Client: My target is an HIT domain-containing protein from Alphaproteobacteria: MAEFSLHSELAANCVPVATWSLSELLLCNDANYPWLVLVPAQPGLRDFHDLPPDDMVSVGREISRASQALVELFAPDKVNVAALGNVVPQLHIHVVARFTRDLAWPSPVWGFAPPKAYASDVLDARIADLRLAFG

The starting design is a 75-residue minibinder: SDEEELEEMLEEALRLVEIQVELAEEGRDDPELREEFEELFDEVRRIFYAMIARDPRYRNVYLAVIRFLAKLRRR

Predicted complex (target, then binder):
Amino acid sequence: MAEFSLHSELAANCVPVATWSLSELLLCNDANYPWLVLVPAQPGLRDFHDLPPDDMVSVGREISRASQALVELFAPDKVNVAALGNVVPQLHIHVVARFTRDLAWPSPVWGFAPPKAYASDVLDARIADLRLAFG
Amino acid sequence: SDEEELEEMLEEALRLVEIQVELAEEGRDDPELREEFEELFDEVRRIFYAMIARDPRYRNVYLAVIRFLAKLRRR
């Protein structure tokens, strides 16, 4: 049986925040947006339909939990939720806080502009705040 | 004491609110005032994290402050 491992591109471009019951929770290293990534920690998952039915329910709860943390911390105008996978085929779900004045609005964030890396102290603070918001 | 420390932090949080309101009125291109906000916020955050580590009930107070400041930013 294959073991789960995080795809190298996700590991390179994101920072770990938490391990939840189904997913690894990451923060995308782009300071332009509060941008979380959920990676269900099972081997061989590519798309949502690969999830067993009980895990489909669990991922929905985890998406909601991530969304609520973003709402509490950042008061966004919208939360965007997407699973793309054209470059990184391992199943991962983006949960992104959006503002009417953010860099990309009203466009999707994917491919809009080069990412802006967090300064290390800003990154640490955001991770700590996220962990507090999760409860 | 924890009560004295909390009182001090709430006073500093009120200063953050005052600065955030001023930034909204004076425009977002006052870099000195924005720097003052960030420095004060870093201090408030550090002390709240220490208080939460000792008593997790302070978590809800901190999150209420964060939520309120986020709403004042006006998007």
């Amino acid at each position: 049986m294959a073991e789960f491992s995080l795809h190298s591109e996700l590991a390179a471009n994101c920072v770990p925040v938490a391990t939840w019951s189904l997913s690894e929770l990451l923060l995308c290293n782009d300071a332009n947006y509060p941008w979380l990534v959920l990676v269900p920690a099972q081997p061989g998952l590519r798309d949502f339909h690969d999830l067993p039915p009980d895990d489909m329910v669990s991922v929905g709860r985890e998406i909601s939990r991530a969304s609520q943390a973003l709402v509490e911390l950042f008061a966004p105008d919208k939360v965007n939720v997407a699973a793309l996978g054209n470059v990184v085929p391992q199943l991962h779900i983006h949960v992104v806080a959006r503002f009417t004045r953010d860099l990309a609005w009203p466009s999707p964030v994917w491919g809009f502009a080069p990412p802006k890396a967090y300064a290390s102290d800003v990154l640490d603070a955001r991770i700590a705040d996220l962990r507090l918001a999760f409860g | 004491s924890d009560e004295e420390e909390l009182e001090e932090m709430l006073e500093e949080a009120l200063r953050l609110v005052e600065i955030q309101v001023e930034l909204a009125e004076e425009g977002r291109d006052d870099p000195e005032l924005r720097e003052e906000f960030e420095e004060l916020f870093d201090e408030v955050r550090r002390i709240f994290y220490a208080m939460i580590a000792r008593d997790p009930r302070y978590r809800n107070v901190y999150l209420a402050v964060i939520r309120f400041l986020a709403k004042l930013r006006r998007r």

How does it sit?

Consultant: The structures and binding effects here, however plausible, are computed rather than measured. The binder's second and third helices lie against the target. Its R45, Y49 and Y62 make polar contacts with target D129, while Y49, I52, R59, Y62 and L63 gather around target L132. Further along, binder I66, R67 and A70 meet target L73, E72 and F74, respectively. This design is our first template, meaning the best so far.

Client: Do R to N at position 45 and A to L at position 70 together reduce affinity?

Consultant: Yes, predicted affinity falls sharply. R45 forms a salt bridge with target D129 and rests on A125, while A70 touches target F74. The mutant has no reliable pose, and this pair alone cannot show which substitution is responsible.

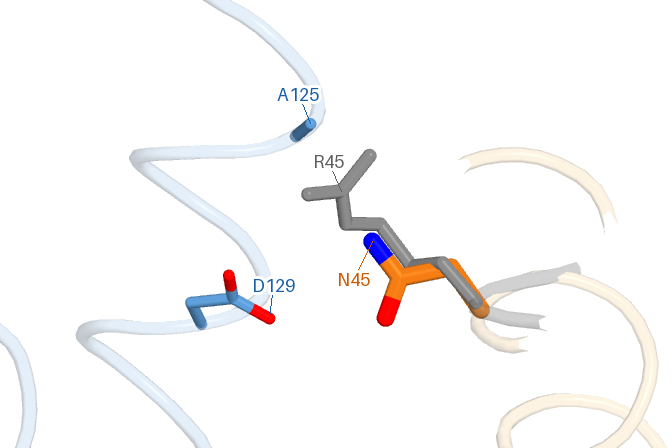
R to N at position 45, overlaid on the template's pose near target A125 and D129, with the old side chain gray, the new orange and target residues blue. The close-ups each come from a single predicted structure, whose polar contacts are dashed; the text goes by what most predictions agree on, which may be fewer bonds.

Client: Does R to L at position 75 make the binder stick better?

Consultant: No, predicted binding is worse. The terminal arginine only grazes target D77, T100 and R101, and leucine makes no lasting contact. Such faint contacts explain little.

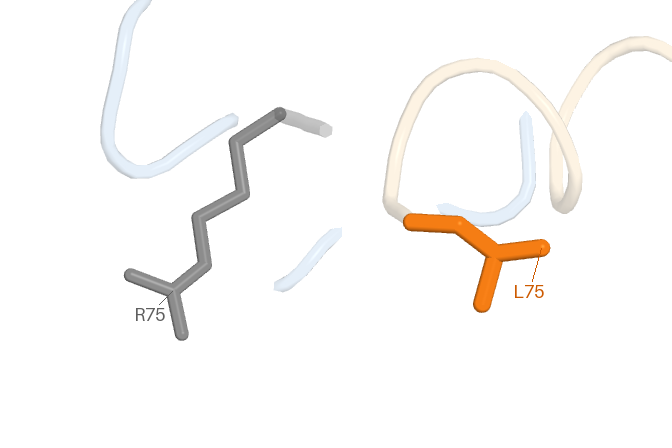
R to L at position 75, with the old binder overlaid on the new pose.

Client: Does R to K at position 59 tighten or loosen the modelled complex?

Consultant: Neither; it is about the same, so the template stays. Lysine loses arginine's hydrogen bond to the backbone of target L132 but still lies against that residue, suggesting the bond is dispensable.

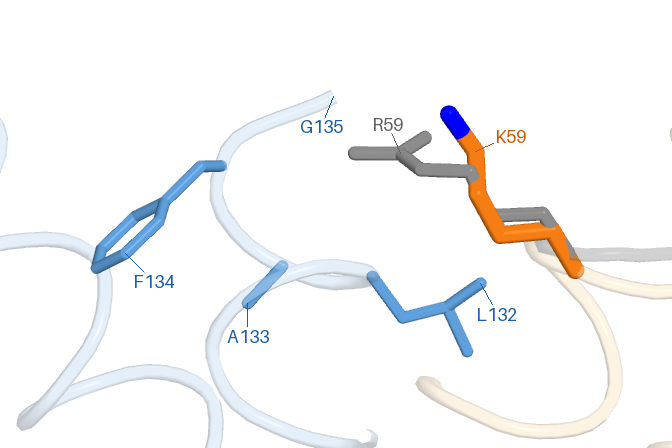
R to K at position 59, near target L132, A133, F134 and G135.

Client: Does the mutant with Y to K at position 49 bind more tightly than the template?

Consultant: No, predicted binding is far weaker. Tyrosine covers target A128 and L132 and hydrogen-bonds to D129; with lysine, no convincing pose emerges. A flexible, charged chain probably cannot replace a ring here, even beside an acidic residue.

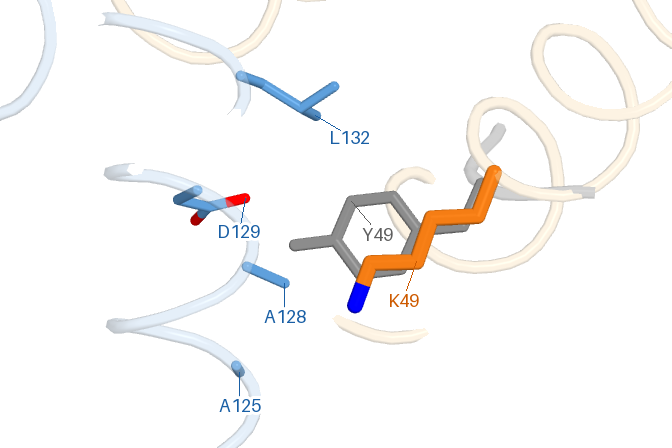
Y to K at position 49, overlaid on the template's pose near target A128, D129 and L132.

Client: Is the binder improved by R to N at position 74?

Consultant: It appears so in the predictions, and this becomes the template. Arginine has no stable partner, whereas asparagine hydrogen-bonds to the backbone of target F74 and A75 and touches F99. Its short amide seems well placed to reach that backbone.

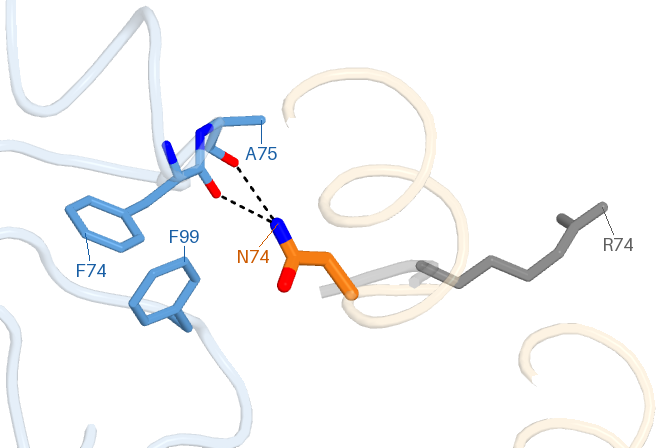
R to N at position 74, near target F74, A75 and F99.

Client: Where does R to F at position 67 stand relative to the template?

Consultant: Far behind in predicted binding. Arginine lies against target E72 and forms a salt bridge with it, while the mutant finds no dependable pose. Phenylalanine's side chain offers no hydrogen bonds, which may suit this polar spot poorly.

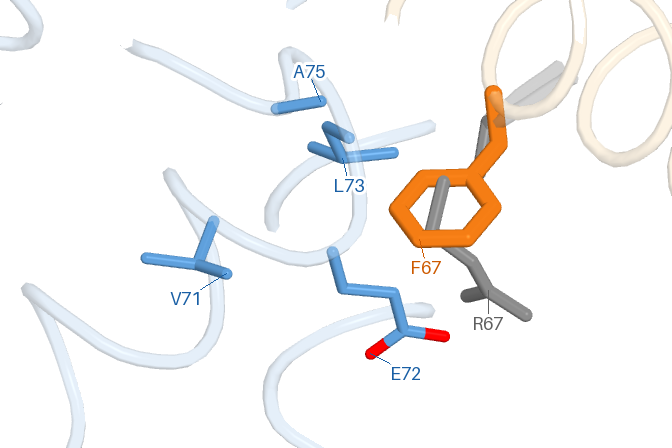
R to F at position 67, near target V71, E72, L73 and A75.

Client: Do Y to H at position 49 and R to H at position 67 together reduce affinity?

Consultant: No, predicted affinity increases, and both join the template. H49 keeps the hydrogen bond to target D129 and the contact with A128, losing tyrosine's backbone bonds to both but touching L132. H67 trades the salt bridge for hydrogen bonds to the backbone of target V71 and E72, and rests against E72 and A75. Binder R59 loses its packing against target L132. Neither histidine can be credited separately, but the salt bridge appears replaceable.

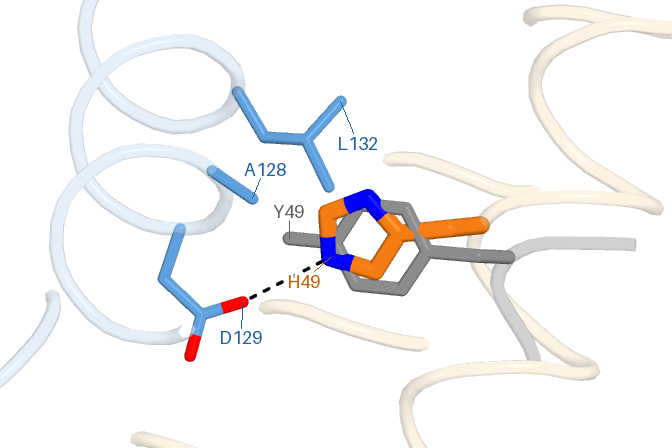
Y to H at position 49, near target A128, D129 and L132.

Client: Does A to L at position 70, by itself, make the binder stick better?

Consultant: No, predicted binding is much worse, with no trustworthy pose. Alanine sits against target F74, probably leaving too little room for leucine. That could also account for the earlier double mutant containing this substitution.

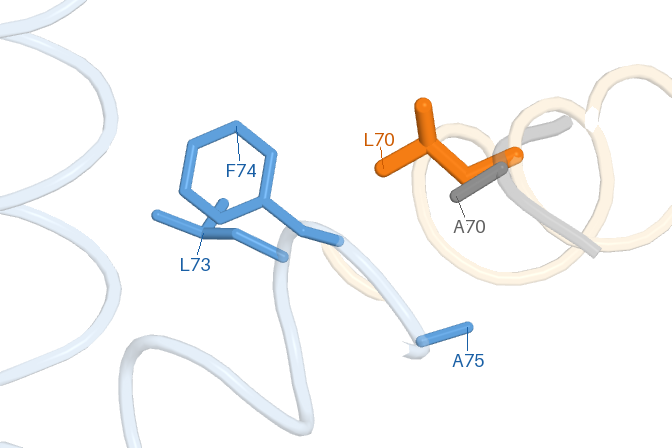
A to L at position 70, near target L73, F74 and A75.

Client: Does H to W at position 49 tighten or loosen the modelled complex?

Consultant: It loosens it. Tryptophan still hydrogen-bonds to target D129 and touches A128, but it contacts A125 in place of L132. The bulkier double ring may fit this surface less well.

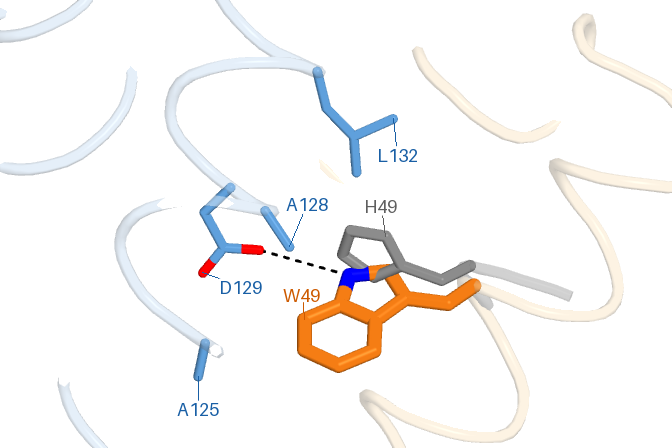
H to W at position 49, near target A125, A128, D129 and L132.

Client: Does R to Q at position 45 give tighter binding than the template?

Consultant: Yes, it is predicted to bind more tightly and is carried forward. Glutamine replaces the salt bridge to target D129 with a hydrogen bond and gives up the A125 contact. Binder H49 now touches A125, and binder R59 and L63 pack against target L132, although R59 loses a backbone bond to target A133. The smaller, neutral side chain may let its neighbours settle closer.

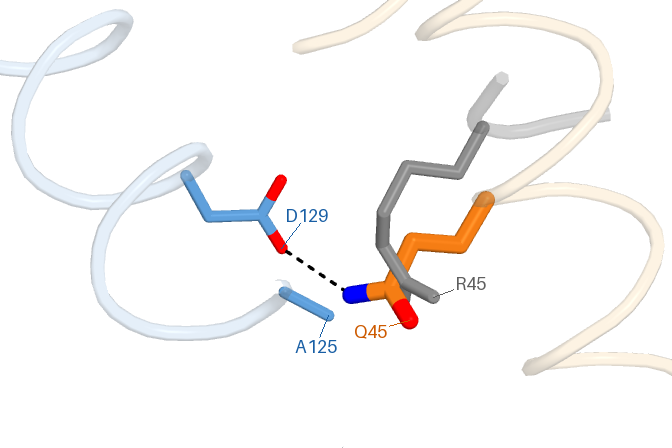
R to Q at position 45, near target A125 and D129.

Client: Is the binder improved by I to M at position 66?

Consultant: It appears not; predicted binding worsens. Isoleucine rests against target L73, whereas methionine only brushes L73 and D129. The compact, branched shape seems to fill this space better.

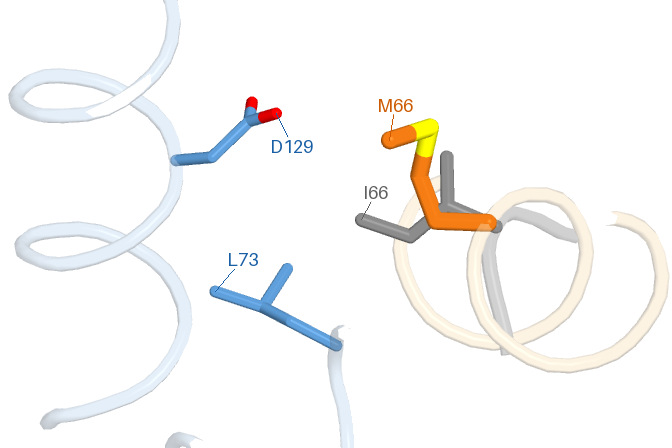
I to M at position 66, near target L73 and D129.

Client: Where does F to A at position 41 stand?

Consultant: Behind the template in the predictions. Neither residue holds a target contact, yet the interface shifts: binder H49 moves from target A125 to A128 and L132, Q45 gains a backbone bond to target A125, and R59 stops packing against L132. Binder R34 also leaves the like-charged target R101. Phenylalanine may support the binder's own fold.

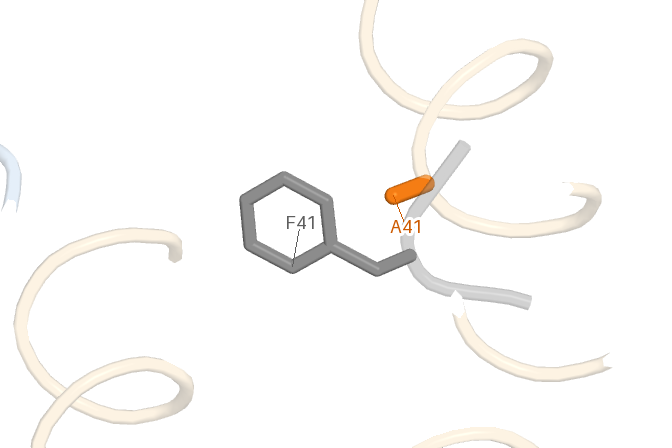
F to A at position 41 of the binder.

Client: Does P to E at position 56 reduce affinity?

Consultant: Yes, predicted affinity drops steeply. Neither residue engages the target, but binder I66 loses target L73, and binder R73 comes near the like-charged target R126. Proline may help set the start of the third helix.

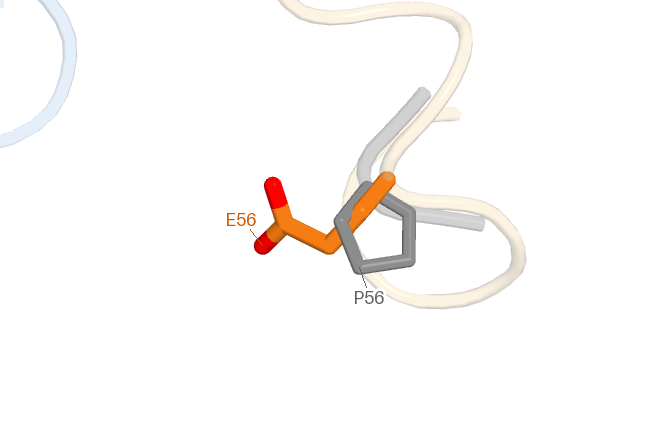
P to E at position 56 of the binder.

Client: Do V to L at position 61 and R to Q at position 75 make it stick better?

Consultant: No, predicted binding is far worse. Neither position holds a steady target contact before or after, though binder I66 again loses target L73. The pair leaves the cause unresolved.

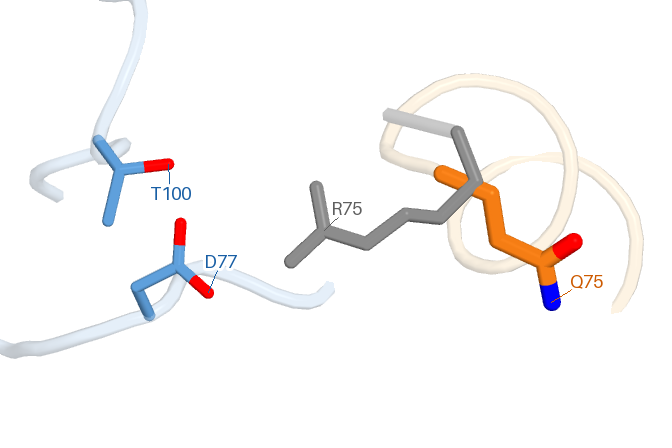
R to Q at position 75, near target D77 and T100.

Client: Does R to Q at position 75 alone tighten or loosen the modelled complex?

Consultant: It loosens it greatly, leaving no reliable pose, so it could suffice to explain the double mutant's result. R75 has no lasting partner, so contacts give no explanation, though both leucine and glutamine remove a positive charge.

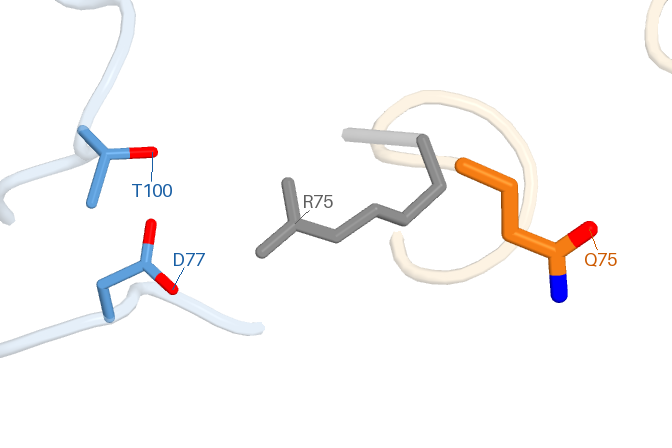
R to Q at position 75, overlaid on the template's pose near target D77 and T100.

Client: Does R to L at position 28 give tighter binding?

Consultant: No, predicted binding is much weaker, without a credible pose. This loop arginine makes no steady target contact, so the reason is unclear.

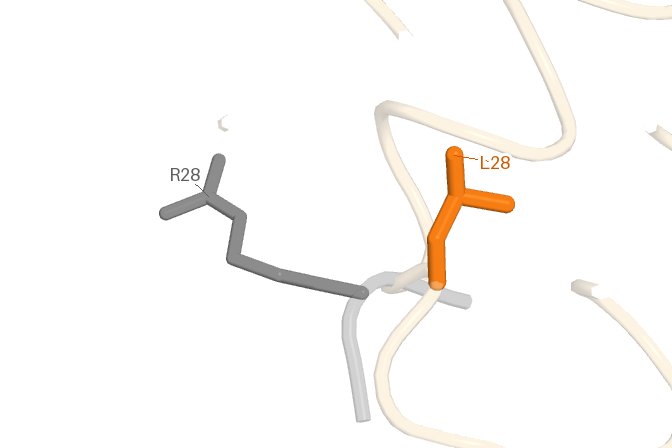
R to L at position 28, overlaid on the template's pose.

Client: Is the binder improved by R to E at position 34 with K to A at position 71?

Consultant: It appears not; predicted binding worsens greatly and the pose becomes uncertain. R34 sits near target R101, so reversing its charge might seem helpful, and K71 only skims target A75. These contacts do not explain the loss, and the two effects cannot be separated.

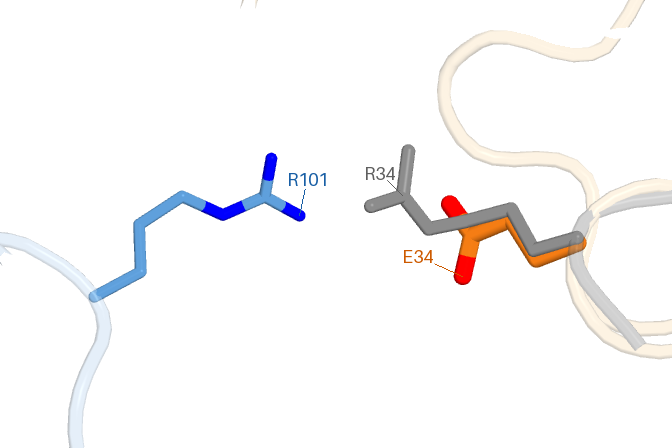
R to E at position 34, overlaid on the template's pose near target R101.

Client: Which design comes out best overall?

Consultant: The one carrying Q45, H49, H67 and N74. Its interface is confidently modelled, and its predicted binding is far better than the starting design's: SDEEELEEMLEEALRLVEIQVELAEEGRDDPELREEFEELFDEVQRIFHAMIARDPRYRNVYLAVIHFLAKLRNR

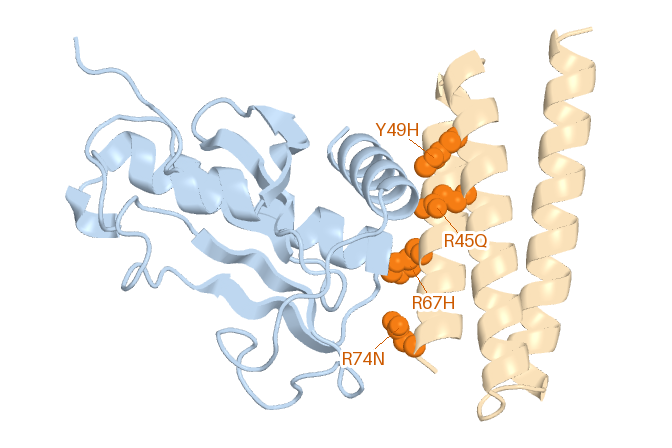
The final complex, with the target pale blue, the binder pale orange and the substituted side chains as orange spheres.

Client: What does this target want from a binder?

Consultant: The predictions favor hydrogen bonds and close packing in two patches. Around target D129 and L132, they favor glutamine at binder position 45 and a modest polar ring at 49, supported by I52, Y62, L63 and either arginine or lysine at 59. Along target V71 to A75, they favor branched isoleucine at binder position 66, a hydrogen-bonding residue such as histidine at 67, small alanine at 70 and asparagine at 74.

They disfavor lysine or tryptophan at 49, methionine at 66, phenylalanine at 67 and leucine at 70. They also favor keeping binder R28, F41, P56 and R75, and avoiding the paired change at 34 and 71: a residue with little or no target contact is not necessarily free to change.